The target is a MarR family transcriptional regulator from Actinomycetota.

Target sequence: MTDTRWLTDEQQRAWRRFAAVMMQLPSALDTQLQQDAHITHFGYWVLAMLSERPGRSARMSELAALANGSQSRLSHLVARLEERGWVRRERTPDDGRGYVAVLTDEGYTKVVETAPGHVDKVRSLVFDALTPEQVVQLADISATILARLSPTPTPTLPASPHPDQGPCRRSRANGRGFEIKARPFALDRQQGP

Starting binder sequence: SKEAKRKADAIMAVLMYIQIKLQEAVDDLVMAGDESEEAKLLKKINKDFKKGNKKAMKKWVQL

This is the structural model for those sequences.
Amino acid sequence: MTDTRWLTDEQQRAWRRFAAVMMQLPSALDTQLQQDAHITHFGYWVLAMLSERPGRSARMSELAALANGSQSRLSHLVARLEERGWVRRERTPDDGRGYVAVLTDEGYTKVVETAPGHVDKVRSLVFDALTPEQVVQLADISATILARLSPTPTPTLPASPHPDQGPCRRSRANGRGFEIKARPFALDRQQGP
Amino acid sequence: SKEAKRKADAIMAVLMYIQIKLQEAVDDLVMAGDESEEAKLLKKINKDFKKGNKKAMKKWVQL
Repeated sequence: MTDTRWLTDEQQRAWRRFAAVMMQLPSALDTQLQQDAHITHFGYWVLAMLSERPGRSARMSELAALANGSQSRLSHLVARLEERGWVRRERTPDDGRGYVAVLTDEGYTKVVETAPGHVDKVRSLVFDALTPEQVVQLADISATILARLSPTPTPTLPASPHPDQGPCRRSRANGRGFEIKARPFALDRQQGP
Repeated sequence: SKEAKRKADAIMAVLMYIQIKLQEAVDDLVMAGDESEEAKLLKKINKDFKKGNKKAMKKWVQL
């Protein structure tokens, strides 16, 4: 007889709280950004990511990987940001088929003006409620879980499928995106669950 | 009871899934620039659904 390995009561209580945070925190941050800066959380995340990159630019494929591979949503978002004057798209000479999203000076100014209020909200919702020890624990717990979410590298074989799929979305990226230097004025995670 | 907790967990998983899909649909409409009356209604439904789920989650985490 095969039994399901249910969570213990303690694990289930932790899971309920963690899941509720994962559902509510992005919504609260999005509300703050839309009210204070008239930009969605995902939109702000893209601008902030670009602001910290060399040349303030990234290939669209790189942004999509950080956003969990949703290229159509990213393309629509970038078009909206371009209409606002915060981003422009340029064809990449080397790729021939791809585009590079480039943060404009106005987009950079938008990040600089928006970041303090956003950081204040993150601090208020998360870090003001935690002890310094809990902050360290949060970092360790998050890193442990993120390691399980990252695909284990297959030895370099020509197999398909691709072993390099990014982690969750948008905003919520492992490997390359997660190693971004802490944005000076932004804390931006687009991961689900 | 243990059974009641399991039922609550199962229902909340469904509600969280629906909230995610509803937000994705609204995000798609916003990114497409859709300002139809149908898109506005879906945005209102999404807002109300998130409020209801927030209330439910508040109680759910106490189990």

All structures and binding effects described here, however plausible, are computed predictions and have not been measured.

Step 1 is N53→L, in the binder's second helix, where the asparagine makes no lasting contact with the target. Its predicted consequence for complex formation is a large gain. The leucine just grazes target M23, and probably suits that nonpolar side chain better than an amide does, although so light a contact explains little of the gain. The variant becomes the parent sequence.

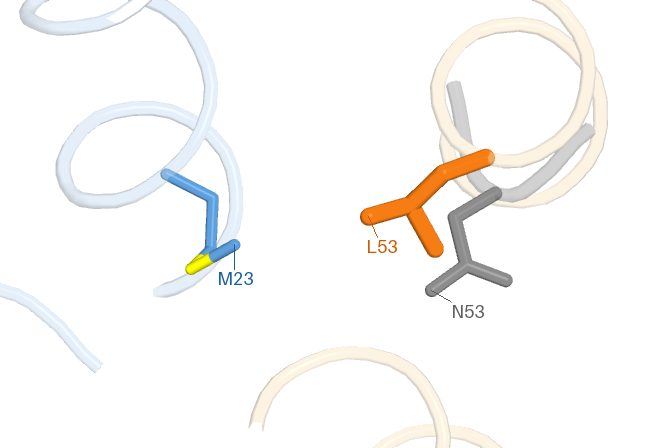
N53→L beside target M23, with the old side chain in gray, the new one in orange and target residues in blue. In every panel, a dashed line is a polar contact in that particular model; the description keeps to bonds found in a majority of the models.

Step 2 is M31→N + A32→G + N46→L. At the end of the first helix, M31 rests against target I39, T40, L77, R80 and L81, and A32 against R80; N46, in the second helix, has no steady partner. This variant is predicted to bind more tightly than the parent sequence. N31 hydrogen-bonds to the side chain and backbone of target T40, stays against L77 and L81, and bonds through its own backbone to R84. G32 lies lightly against target R80, E83 and R84, and L46 against D30 and Q34. Binder Q23 and D27 also gain hydrogen bonds to target D30 and T40, respectively. The new polar network may anchor the helix end, but no single swap can be credited. All three are carried forward.

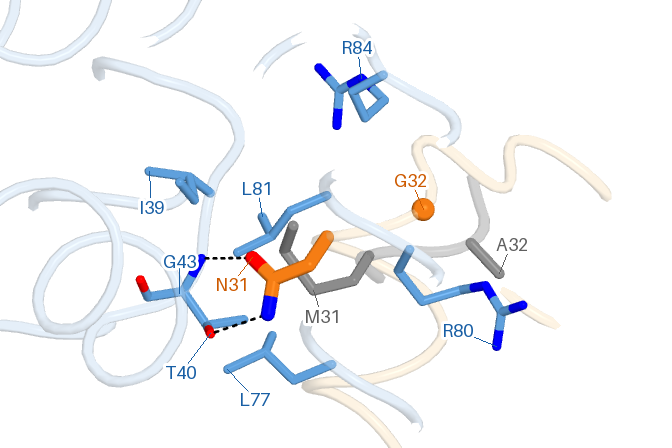
M31→N + A32→G among target I39, T40, L77, R80, L81 and R84.

Step 3 is M57→E, replacing a second-helix methionine that lies across target A20, M23 and Q24. Adding this swap is expected to make binding much weaker. The glutamate keeps target A20 and hydrogen-bonds to Q24, but loses M23. Farther away, binder D27 and D28 let go of target T40 and R80. A hydrogen bond is apparently poor compensation for placing a charge on a largely nonpolar patch.

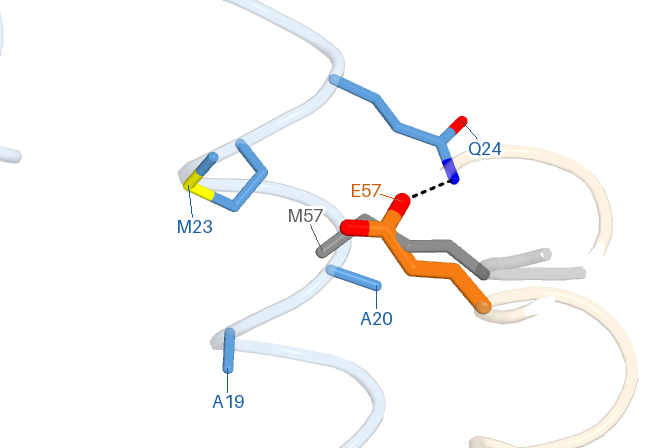
M57→E with target A19, A20, M23 and Q24.

Step 4 is G32→A, at the glycine that skims target R80, E83 and R84. The computed effect on complex formation is a large loss. The alanine brushes only target R80, while binder D27 loses its hydrogen bond to target T40 and binder D28 its salt bridge to target R80. Since only a methyl group is added, the helix end probably needs either the close approach or the backbone freedom that glycine allows.

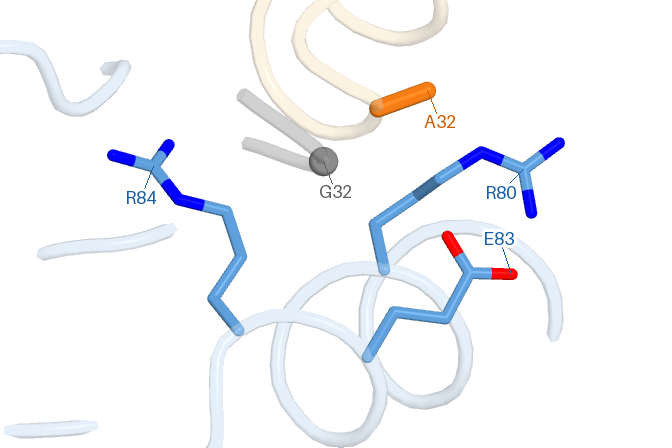
G32→A near target R80, E83 and R84.

Step 5 is N31→M + G32→A + L53→N, restoring three starting residues. In the parent sequence, N31 bonds to target T40 and R84, G32 skims R80, E83 and R84, and L53 grazes M23 and Q24. The variant is predicted to bind far less tightly. The binder shifts, M31 settles against target H76 and L77 without bonding to T40, and N53 has no steady contact. Binder E24 also loses its salt bridge to target R73. The result agrees with steps 1 and 4, so the methionine's share is uncertain.

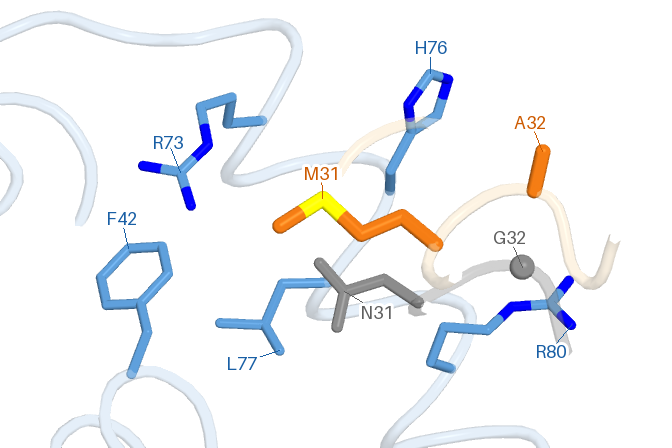
N31→M + G32→A with target F42, R73, H76, L77 and R80, the old binder overlaid on the new pose.

Step 6 is E24→N, at a first-helix glutamate that lies against target R73 and forms a salt bridge with it. This swap should weaken the modelled binding. The asparagine still touches the arginine, but being neutral cannot form the salt bridge. With no other contact changing, the charge pair is the likely source of the difference.

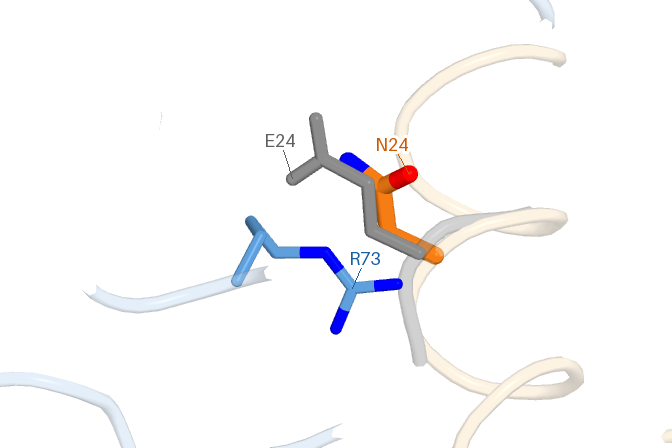
E24→N beside target R73.

Step 7 is N31→G + G32→S + L46→R. It replaces the asparagine bonded to target T40, the glycine beside target R80, and the leucine that grazes target D30 and Q34. The predicted consequence is a large loss of binding. In a shifted pose, G31 and S32 make only glancing contact around target H76, and R46 finds no steady partner. Binder E24, D27 and D28 lose interactions with target R73, T40 and R80, respectively. Removing the anchoring amide and adding a side chain at position 32 may both contribute.

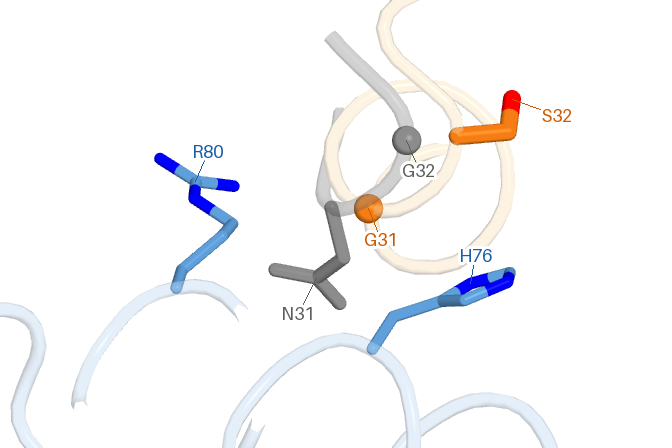
N31→G + G32→S near target H76 and R80, the old binder overlaid on the new pose.

Step 8 is M16→V + G32→E + K54→Q. M16, in the first helix, rests on target M23, G32 borders target E83 and its flanking arginines, and K54, in the second helix, lies against target Q24. Modelling suggests that this variant binds far less tightly than the parent sequence. It yields no reliable placement on the target, so new contacts cannot be assigned. Glutamate at position 32 is a plausible cause, given the result with alanine, but the swaps are not separated.

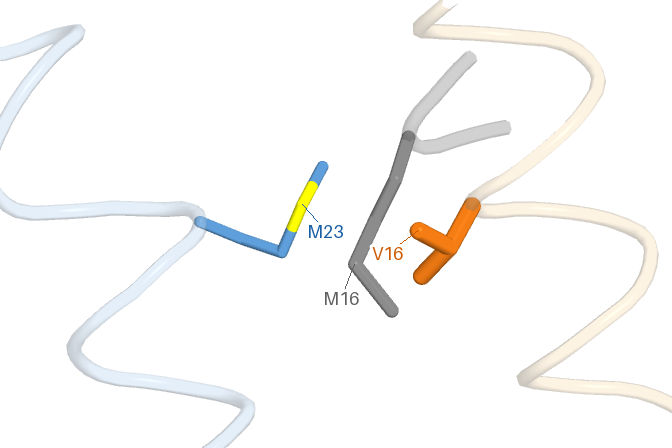
M16→V with target M23.

Step 9 is Q19→R + N31→M + G33→E. Q19, in the first helix, lies against target M23, N31 bonds to target T40, and G33, in the loop between the helices, grazes target R84. Together these swaps are expected to make binding much weaker. The pose moves, and although R19 keeps target M23 and adds a hydrogen bond to S27, M31 loses target T40 and E33 sits close to the like-charged target E83. The lost anchor and the repulsion are both possible causes.

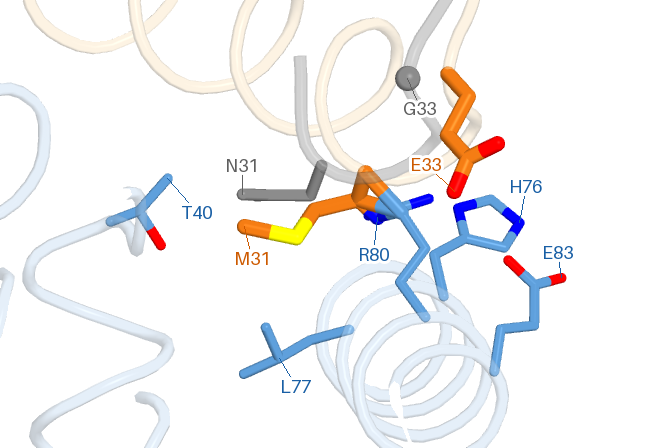
N31→M + G33→E with target T40, H76, L77, R80 and E83, the old binder overlaid on the new pose.

Step 10 is G33→N, at the same loop glycine on the edge of target R84. The computed effect on complex formation is essentially nil. The asparagine rests more fully against that arginine, which suggests room for a neutral side chain but little to gain from one. The parent sequence keeps G33.

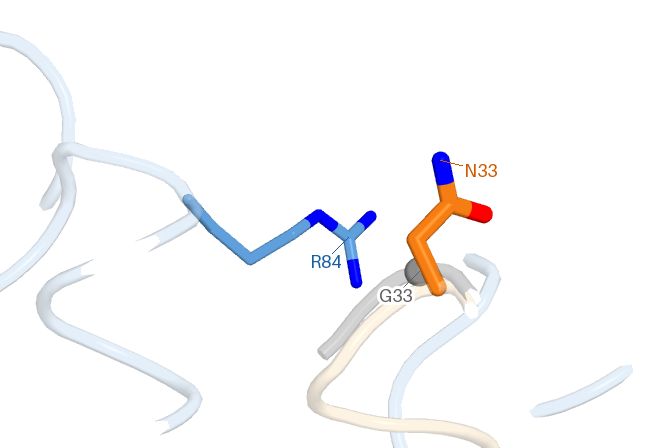
G33→N beside target R84.

Step 11 is D9→W + K43→T + L46→A. D9, early in the first helix, forms a salt bridge with target R16, while K43 and L46, in the second helix, brush target Q34, with L46 also reaching D30. The variant is predicted to bind much less tightly than the parent sequence. No dependable pose emerges. Exchanging a charge pair for a bulky ring could be responsible, as could the smaller side chains in the second helix.

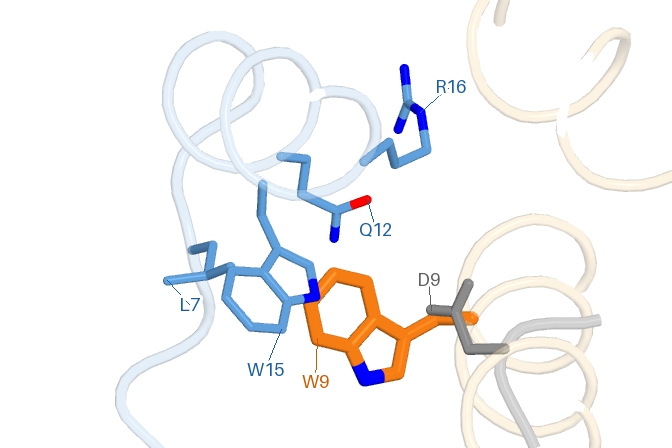
D9→W with target L7, Q12, W15 and R16.

Step 12 is L29→V, at a first-helix leucine with no steady target contact. Adding this swap is expected to make binding much tighter. The valine has no steady target contact either, so direct contacts do not explain the result. A smaller side chain may change how the binder's own helices fit together and thereby reposition neighboring residues. This variant becomes the parent sequence.

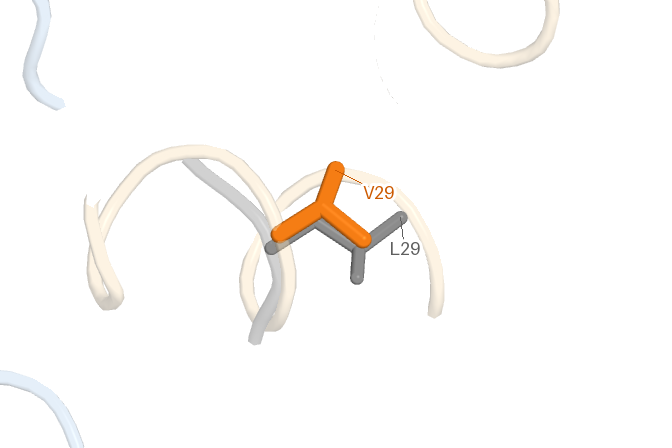
L29→V, with no target residue close enough to be drawn.

Step 13 is L46→I, at the leucine lying lightly against target D30 and Q34. Its predicted consequence for complex formation is a large loss. The isoleucine has no lasting contact, and binder K50, one turn along the helix, loses its hydrogen bonds to target T31 and the backbone of S27. Because the two side chains are isomers, shape is the likely issue: branching next to the backbone may disturb how this helix sits.

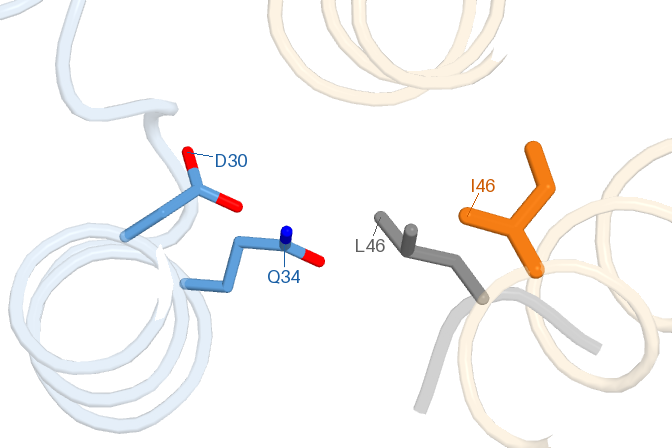
L46→I near target D30 and Q34.

Step 14 is G33→D, again at the loop glycine that grazes target R84. The variant is modelled as binding less tightly than the parent sequence. The aspartate finds no steady partner. Binder D34 gains a hydrogen bond to target H38, but binder D28 loses its salt bridge to target R80, and binder V30 leaves target Q34 and I39. Since asparagine is tolerated in step 10, the negative charge is probably at fault, perhaps because target E83 is nearby.

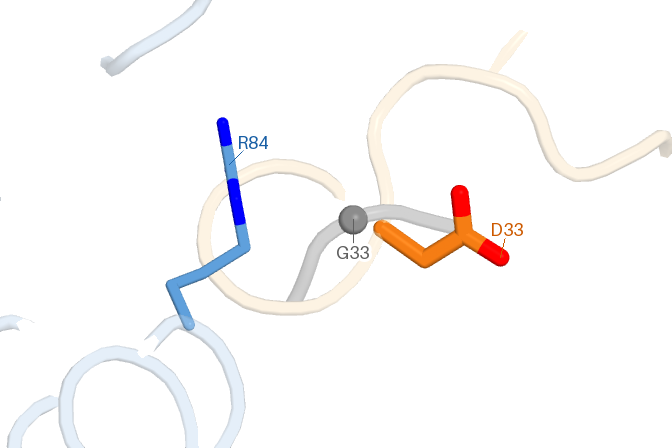
G33→D near target R84.

Step 15 is L63→M, at the binder's last residue, which rests on target R16. This swap should leave the predicted binding about the same. The methionine trades that packing for a hydrogen bond from its backbone to the same arginine, suggesting that the chain end accepts either side chain. L63 is retained.

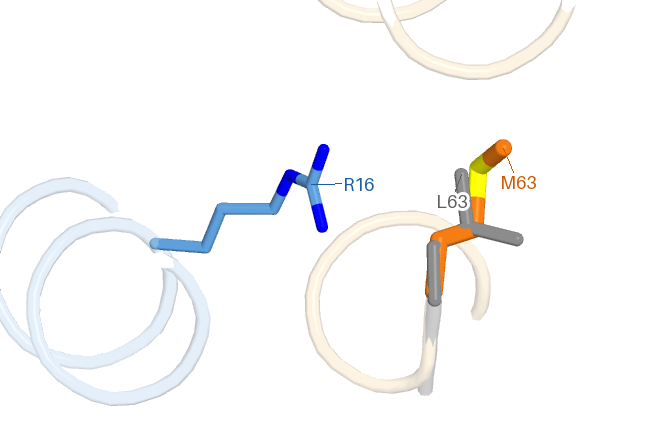
L63→M beside target R16.

Step 16 is A13→V, at a first-helix alanine without a steady target partner. The computed consequence for complex formation is no appreciable difference. The valine also stays clear of lasting contact, and the extra bulk seems to be accommodated without benefit. A13 is retained.

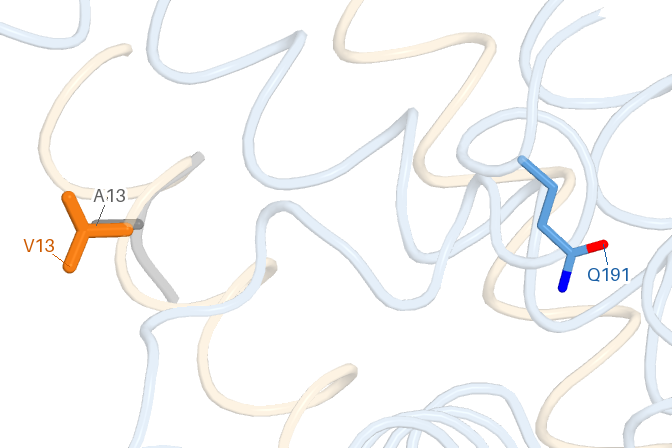
A13→V with target Q191.

Step 17 is K50→E. In the parent sequence, this second-helix lysine lies against target S27, hydrogen-bonds to its backbone and to T31, and forms a salt bridge with D30. The variant is predicted to bind far less tightly. The glutamate has only a hydrogen bond to target S27. Reversing the charge removes the pairing with target D30, and a carboxylate cannot donate hydrogen bonds as lysine does, which together probably account for the loss.

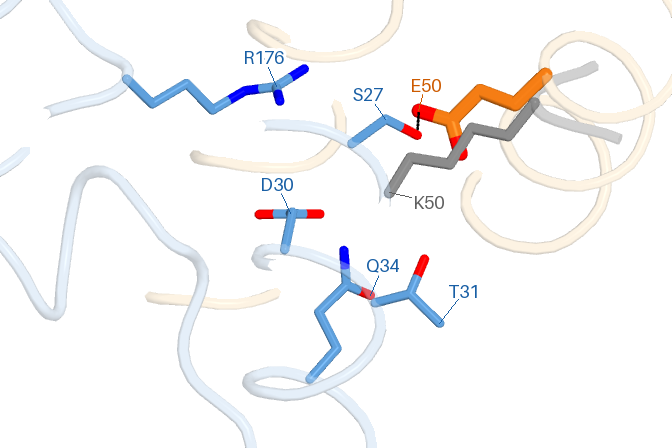
K50→E with target S27, D30, T31, Q34 and R176.

Step 18 is Q23→K + L53→I + V61→I. Q23, in the first helix, hydrogen-bonds to target D30, while in the second helix L53 rests on target M23 and V61 on target R17. Adding these swaps is expected to make binding much weaker. K23 forms a salt bridge with target D30 but approaches the like-charged R73, I53 loses target M23, and I61 touches both target R16 and R17. Binder E24 and D27 also lose their salt bridge to target R73 and hydrogen bond to target T40, respectively. Repulsion and lost nonpolar packing may outweigh the new contacts, though no swap is tested alone.

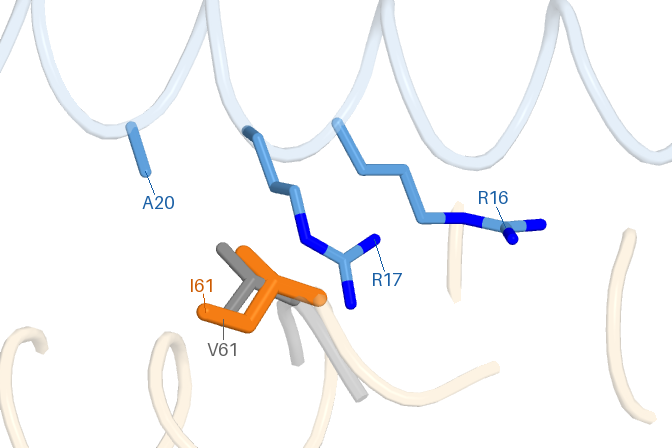
V61→I with target R16, R17 and A20.

The best design overall is the step 12 variant, which carries L29→V + M31→N + A32→G + N46→L + N53→L. It has a confidently modelled interface and is predicted to bind far better than the starting binder.

Final binder sequence: SKEAKRKADAIMAVLMYIQIKLQEAVDDVVNGGDESEEAKLLKKILKDFKKGLKKAMKKWVQL

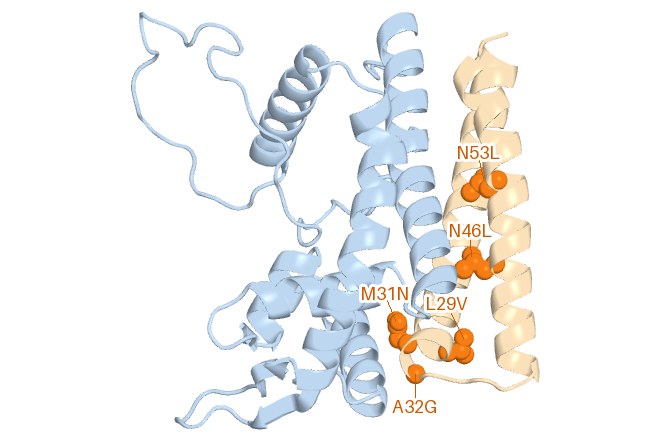
The whole final complex, with the target in pale blue, the binder in pale orange and side chains that differ from the start as orange spheres.

For this target, the predictions favor nonpolar cover over target A20 and M23, with polar partners for the charged residues along the rest of the site. Binder M57 and L53 supply that cover, joined at target M23 by binder M16, Q19 and I20. Single swaps support an acid at binder position 24 facing target R73, and a lysine at position 50 reaching target S27, D30 and T31. The final model also pairs binder D9 with target R16 and binder D28 with target R80, and places binder W60 against target R16 and A19.

At the end of the binder's first helix, the predictions favor glycine at position 32 and an asparagine at 31 bonded to target T40, although the asparagine is never tested alone. They also prefer valine to leucine at binder position 29 and leucine to isoleucine at 46, despite little or no direct contact. Binder positions 13, 33 and 63 tolerate the neutral swaps tried. The changes to avoid are an acid at binder position 33, 50 or 57, loss of the charge at 24, and even a small side chain at 32.